A minibinder against a Bacillales Aha1-like protein

The target is an Activator of Hsp90 ATPase homologue 1/2-like C-terminal domain-containing protein from Bacillales, possibly a single domain of it.

Target sequence: MLASIQKVEDHYFARFERQLQHSVEEVWAMLTDNEKLSKWFSELRVKDLRKGGIILFDMQDGTFEEMEITELEMYSVLEFTWAEDKVRFELYKENDGCLLILNETINKMTNHTPKDLAGWHVCLDVIHALLDGRTIESRKEEWEKWYEKYIQLTERYM

Its site combines hydrophobic residues, including F41, F57, M59, M67, W82, W120 and W143, with acids such as D61, E65, D85 and D116 and the basic K115, R139 and K140.

The binder has 84 residues, is modelled with three helices, and starts as: DDDDESSARFERRVGRLLRLINVFLEELEDDDNGDDSFFFFFFRLARFFDDDDDEDGTEEEREILRSLFQIAADLAEAAFRRRR

All structures and changes in binding described here are predicted, and none is measured. Each design is made from the reference, meaning the best design so far, and is compared with it. Substitutions carry forward only when a design becomes the reference.

The first design makes A46→K and D52→A in helix 2. The starting binder has no reliable placement on the target, so neither old residue has contacts to describe. This variant is predicted to bind better and becomes the reference. K46 forms a salt bridge with target D85, lies against W82, H112 and D116, and has a backbone hydrogen bond with H112, while A52 makes no lasting contact. The lysine plausibly anchors the helix, its hydrocarbon stem suiting the rings and its charge the acids, although removing D52 may also help.

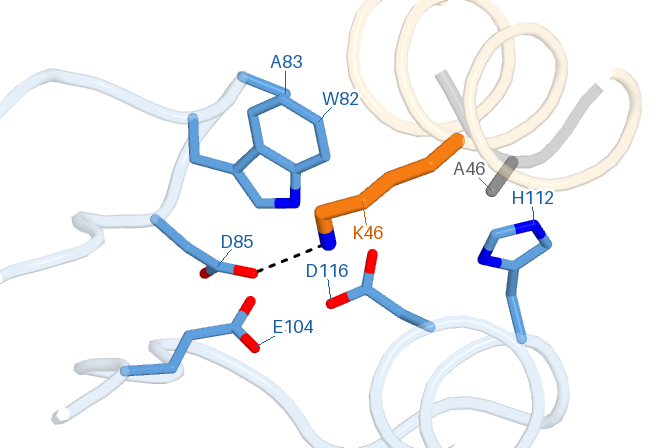
A46→K, with the old side chain gray, the new one orange, and target residues including W82, D85, H112 and D116 blue. These views use one predicted model apiece and draw its polar contacts as dashes; the text goes by what most predictions agree on, which may be fewer bonds.

Next come F42→V and R47→E, also in helix 2. F42 rests on target K115 and W143, while R47 lies over F57, M59 and M67 and pairs with E65. The binding prediction is far weaker than for the reference, and the variant cannot be placed with confidence. An acid facing target E65 is a likely cause, but the two substitutions are not separated.

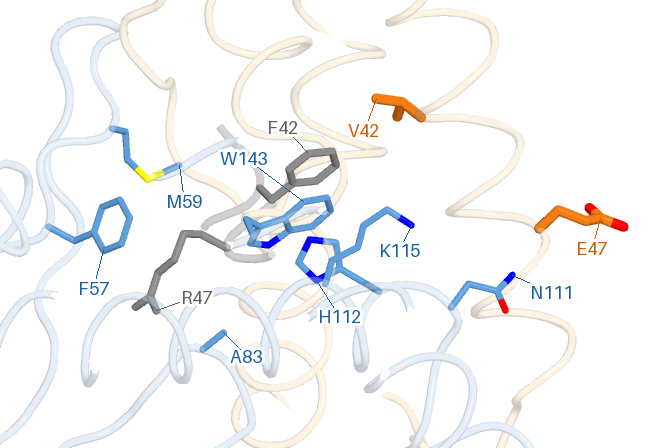
R47→E and F42→V laid onto the earlier pose, with target F57, M59, K115 and W143.

R16→K in helix 1 and D36→Q in helix 2 alter residues that form salt bridges with target D61 and R139, respectively. With both applied, predicted binding is roughly maintained, and the reference stays. K16 pairs with target D61 and E65 and keeps the arginine's hydrogen bond to T63. Q36 touches target R139 without a charge pair. The changes may each be minor, or may cancel.

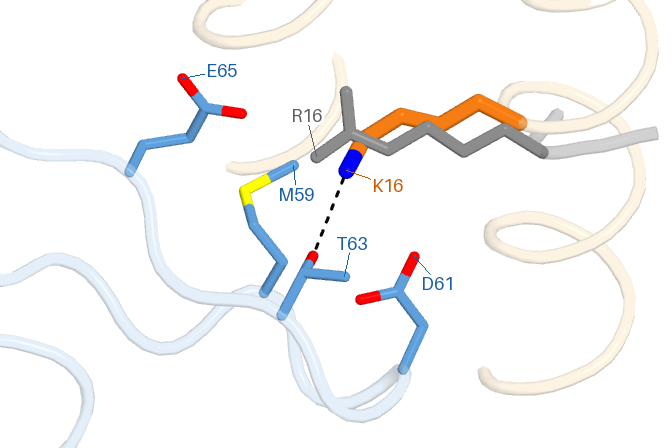
R16→K beside target D61, T63 and E65.

Another design combines F40→W in helix 2 with R81→P in helix 3. F40 sits against target F41 and E43, and R81 pairs with target E144. Computed affinity falls sharply, and no dependable pose emerges. Tryptophan may be too bulky here, or proline may disturb the helix end while removing a salt bridge.

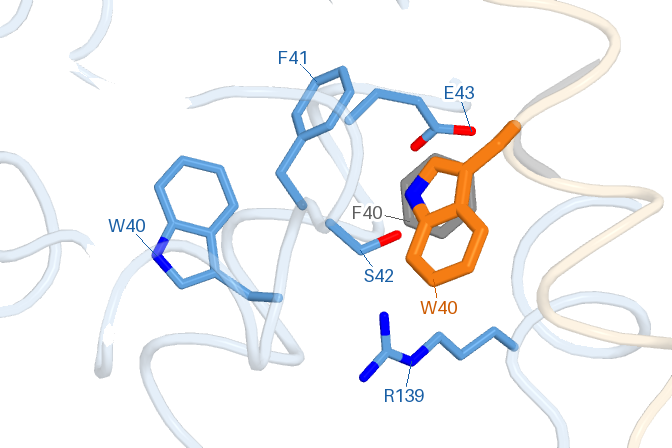
F40→W with target W40, F41, E43 and R139.

F40→Y changes the same ring, now alongside A73→E in helix 3, where alanine only grazes target K115. The pair has little effect on predicted binding and is not kept. Y40 adds hydrogen bonds to target R139 and the backbone of W40 and F41, and E73 pairs with target K115, but binder F39 loses its contact with R139. The new polar bonds may only repay the cost of displacing water.

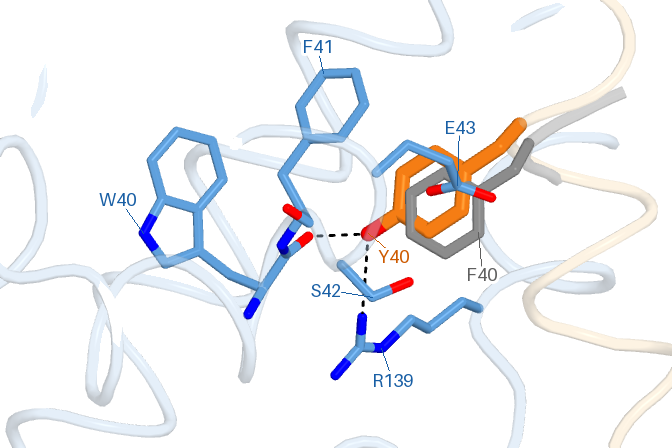
F40→Y with target W40, F41, E43 and R139.

R16→K returns together with R47→F. The old arginines pair with target D61 and E65, respectively. Edited this way, the binder is expected to bind more strongly, and it becomes the reference. F47 packs against target F57, E65, M67, W82 and A83, K16 retains the links to D61 and T63, and binder V23 reaches target Q60. Since R16→K brought no gain in its earlier pairing, the likelier contributor is the phenylalanine, whose ring suits this largely hydrophobic patch.

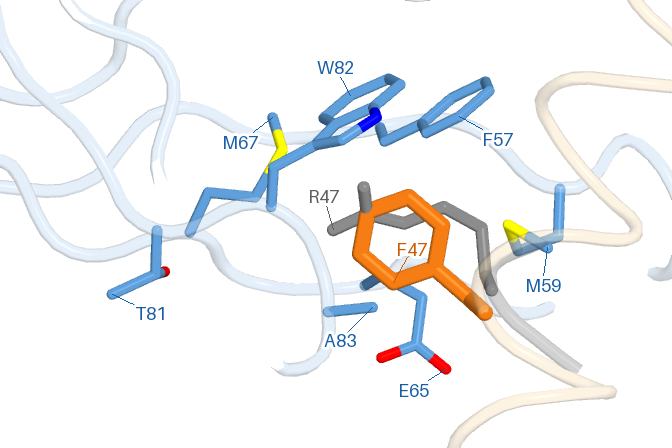
R47→F among target F57, E65, M67, W82 and A83.

The next substitutions are F43→M in helix 2 and E77→R in helix 3. F43 nestles among target F41, F57, W82, G119, W120 and C123, whereas E77 just brushes Y147. This variant is predicted to bind worse. M43 lacks the contacts with target F57 and C123, and R77 has no stable partner, though binder K46 and F49 gain contacts with target H112. A flexible methionine probably fills the aromatic pocket less well than a ring.

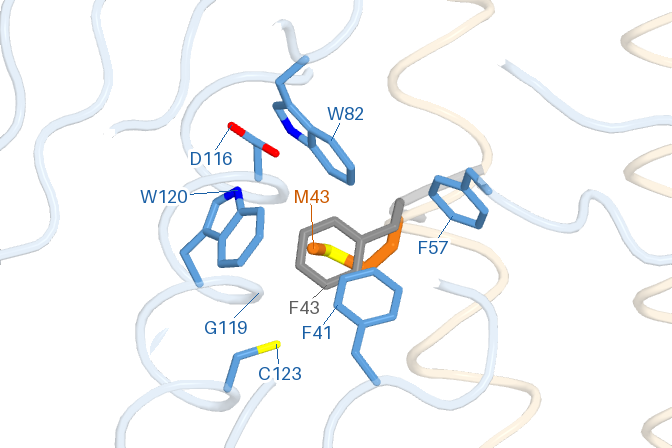
F43→M among target F41, F57, W82, W120 and C123.

R44→A in helix 2 is paired with G57→F in a binder loop. R44 bridges to target E43 and lies along F57, M59 and Q60, while the glycine has no regular contact. Modelled binding improves, making this the reference. A44 touches target F57, and binder F40 now reaches target F57, M59 and Q60, although a few contacts elsewhere lapse. The new loop phenylalanine stays off the target, which suggests that the gain comes from alanine making room for F40.

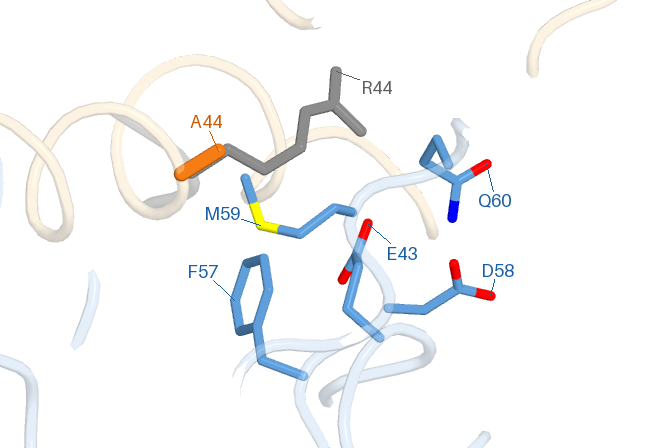
R44→A near target E43, F57, M59 and Q60.

F48→V in helix 2 and F80→I in helix 3 replace a ring on target M59 and another on K140, W143 and E144. With these applied, predicted binding is reduced. V48 scarcely reaches M59, and I80 loses W143 while making a backbone hydrogen bond with K140. The smaller, branched side chains probably cover less of the target, and contacts gained by binder F43, A44 and F69 do not appear to compensate.

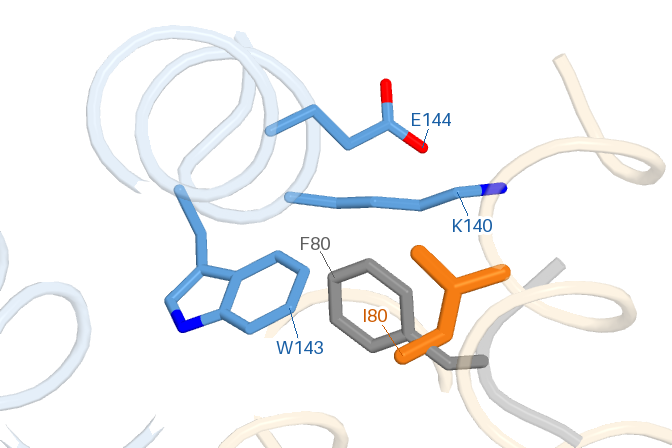
F80→I beside target K140, W143 and E144.

D50→G in helix 2 and R84→K at the C terminus change residues that sit near like charges, target E84 and K140 respectively. Computed affinity is about the same, so the reference stands. Neither new residue holds a contact with the target. The repulsions may be weak, or glycine's cost to the helix may offset any relief.

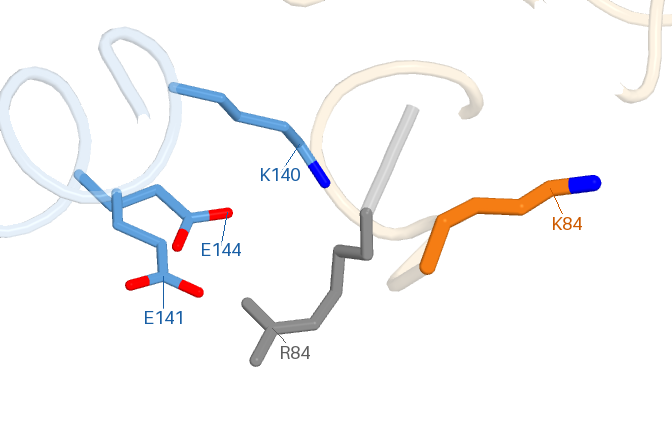
R84→K with target K140, E141 and E144.

The following design makes F39→N in helix 2 and A73→T in helix 3. F39 lies on target G119, V122 and C123, and A73 has no settled contact. The substitutions improve predicted binding and are carried forward. N39 hydrogen bonds to the backbone of target W40 and rests against F41, while T73 only skims K115. A short amide seems well placed to meet that backbone, though its effect is not isolated from the threonine's.

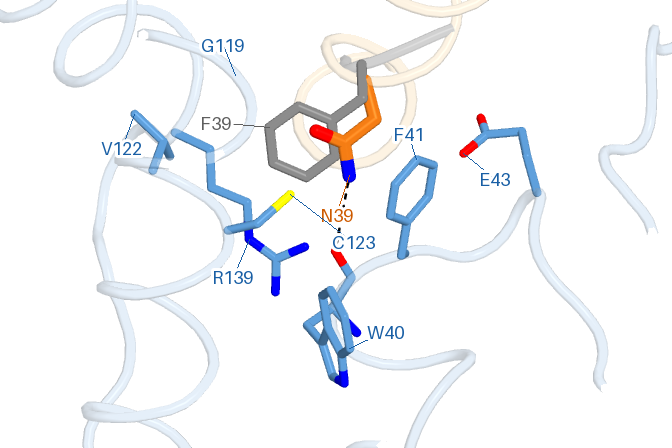
F39→N among target W40, F41, G119, V122 and C123.

D1→S changes the free N terminus, and D35→E lengthens a helix 2 residue that hydrogen bonds to the backbone of target R139 and K140. So edited, the binder is expected to bind less strongly. S1 remains free, and E35 keeps those bonds and adds one to target S138, but binder D36 loses its salt bridge to R139. The longer acid may shift the helix, although the contacts do not clearly explain the result.

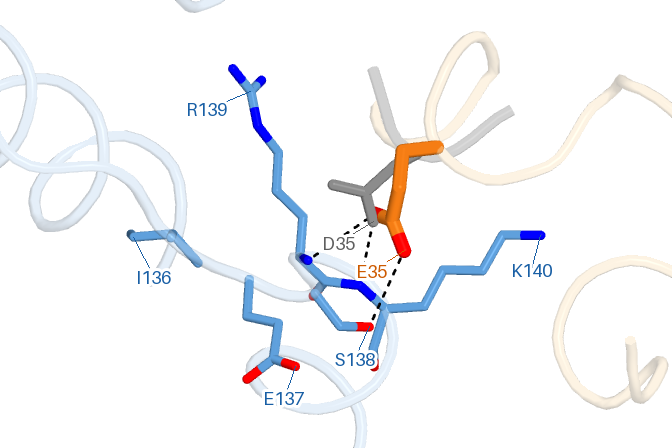
D35→E beside target S138, R139 and K140.

R19→F in helix 1 and D53→Y in helix 2 replace the salt bridge partners of target D61 and K108, respectively. The model has this variant binding worse. F19 leans on target Q60 and D61, Y53 hardly meets K108, and binder K16 switches from target E65 to D61. Rings are probably poor replacements for complementary charges at these polar positions.

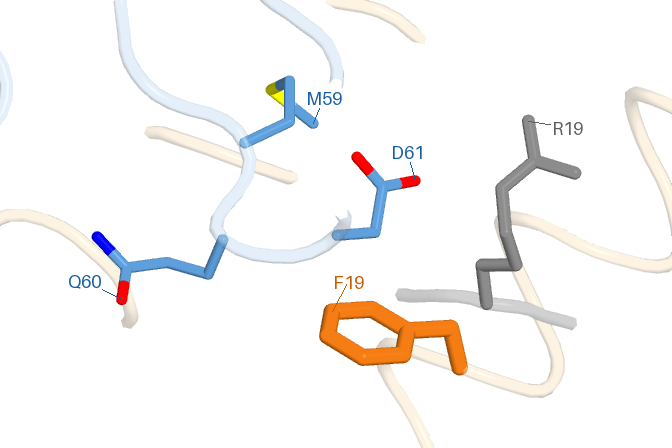
R19→F near target M59, Q60 and D61.

F40→P and F80→Y follow. F40 now covers target E43, F57, M59 and Q60, and F80 lies against K140 and E144. Predicted binding is greatly weakened relative to the reference. P40 retains only E43, Y80 contacts target K140 and W143, and binder N39 loses its hold on target W40 and F41. Proline likely both strips away packing and distorts helix 2, though the tyrosine may contribute.

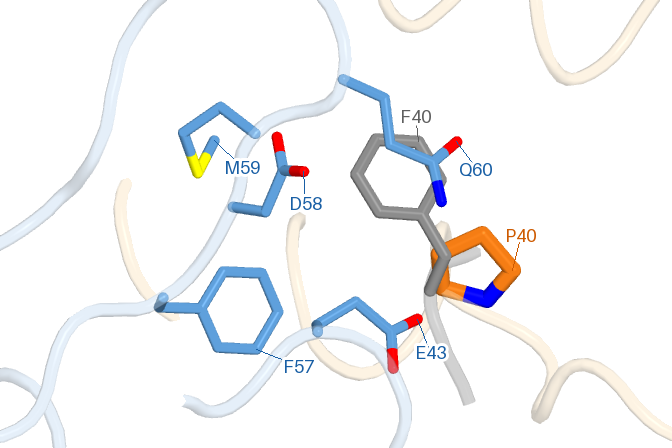
F40→P with target E43, F57, M59 and Q60.

F38→L and F42→V lie a turn apart on helix 2. F38 touches target V122, R139 and W143, and F42 touches K115 and W143. With both applied, computed binding is enhanced, and the design becomes the reference. L38 fits against target R139, K140 and W143, while V42 keeps W143 and makes a backbone hydrogen bond with H112. Smaller side chains may let the helix seat better. This also points to R47→E in the earlier loss involving F42→V, although the surrounding sequence has since changed.

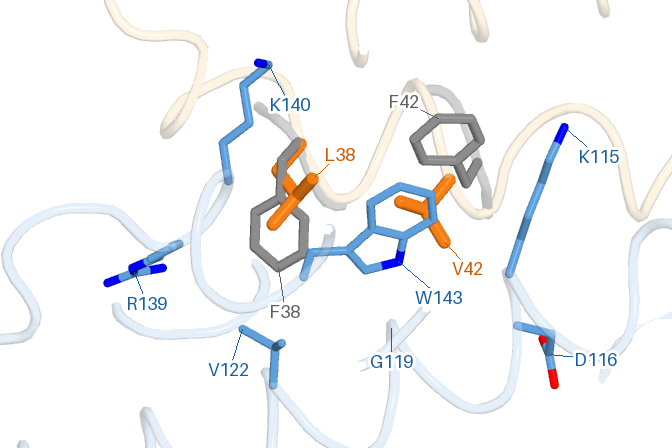
F38→L and F42→V with target K115, V122, R139, K140 and W143.

V42→Y changes that valine on target W143, and R82→D reverses a charge in the binder's tail near target K140. The variant's predicted affinity decreases. Y42 keeps the valine's contacts and adds target G119, while D82 finds no partner. The contacts offer no clear explanation, though a large ring at position 42 may hinder seating.

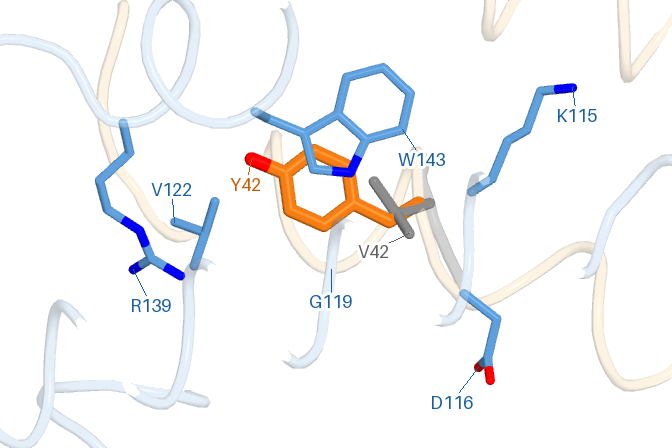
V42→Y near target K115, G119 and W143.

A44→V and F49→Y enlarge helix 2 residues, the first resting on target F57 and the second on T110 and H112. Together they severely weaken modelled binding. V44 now meets target F13, outside the site, and Y49 has no persistent contact, suggesting that the binder has moved. Valine may crowd the space that alanine leaves open, or the added hydroxyl may fit poorly.

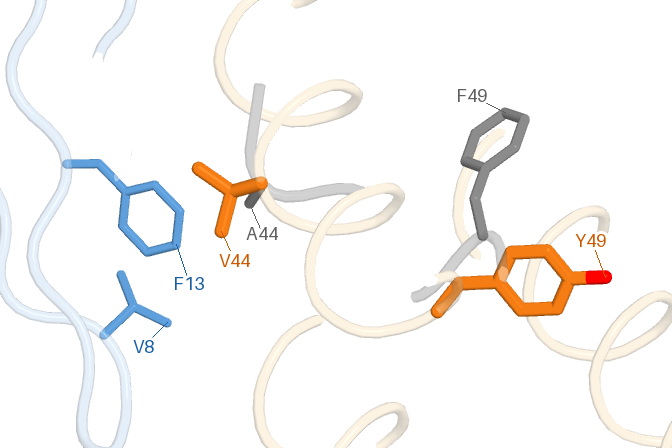
A44→V and F49→Y, with the old binder laid onto the new pose, near target V8 and F13.

K16→I and F49→L replace the lysine paired with target E65 and the ring on target T110 and H112. With these changes the binder is expected to bind far less strongly. I16 only brushes target M59, D61 and T63, and L49 keeps H112 but loses T110. Binder R13 takes over the bridge to E65, while V23 and F47 lose target Q60 and M59, respectively. Both the missing charge and the reduced packing may matter.

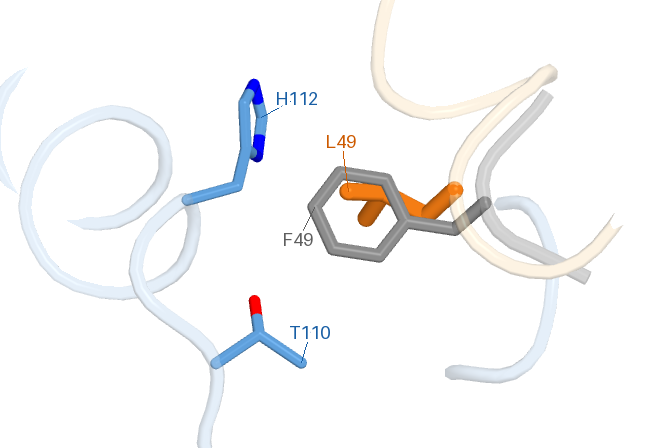
F49→L beside target T110 and H112.

The best design overall is the reference established by F38→L and F42→V, which also carries R16→K, F39→N, R44→A, A46→K, R47→F, D52→A, G57→F and A73→T. It has a confidently modelled interface and is predicted to bind far better than the start.

Final sequence: DDDDESSARFERRVGKLLRLINVFLEELEDDDNGDDSLNFFVFALKFFFDDADDEDFTEEEREILRSLFQIATDLAEAAFRRRR

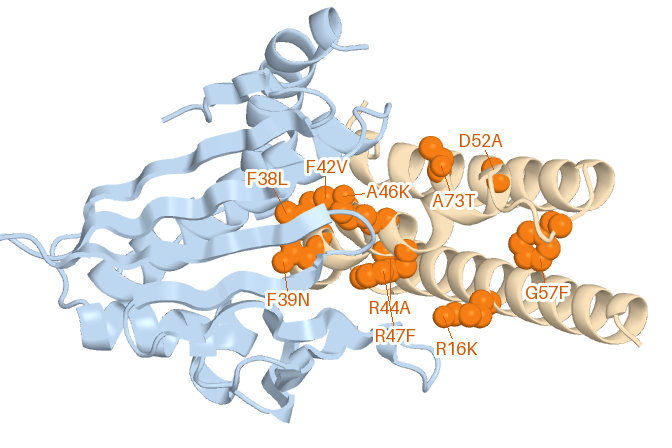
The final complex, with the target pale blue, the binder pale orange, and side chains that differ from the start as orange spheres.

The predictions favor a binder whose helix 2 carries the interface, although paired substitutions make each single preference an inference. They favor phenylalanine at binder position 43 in the pocket formed by target F41, F57, W82 and W120, at 40 and 47 over target F57 and M59, at 48 on M59, and at 49 on T110 and H112. Between these rings, compact residues do well: leucine at 38, valine at 42 and alanine at 44. Lysine at 46 suits the target acids D85, E104 and D116, while aspartate at 35 and asparagine at 39 offer short polar groups to the target backbone.

Around this core, the predictions favor binder K16, R19 and D53 opposite target E65, D61 and K108, and binder F80 against target W143. They disfavor proline in the helices, an acid at 47, tryptophan at 40, extra bulk at 42 or 44, smaller replacements for the rings at 43, 48, 49 and 80, and hydrophobic residues in place of the outer salt bridges.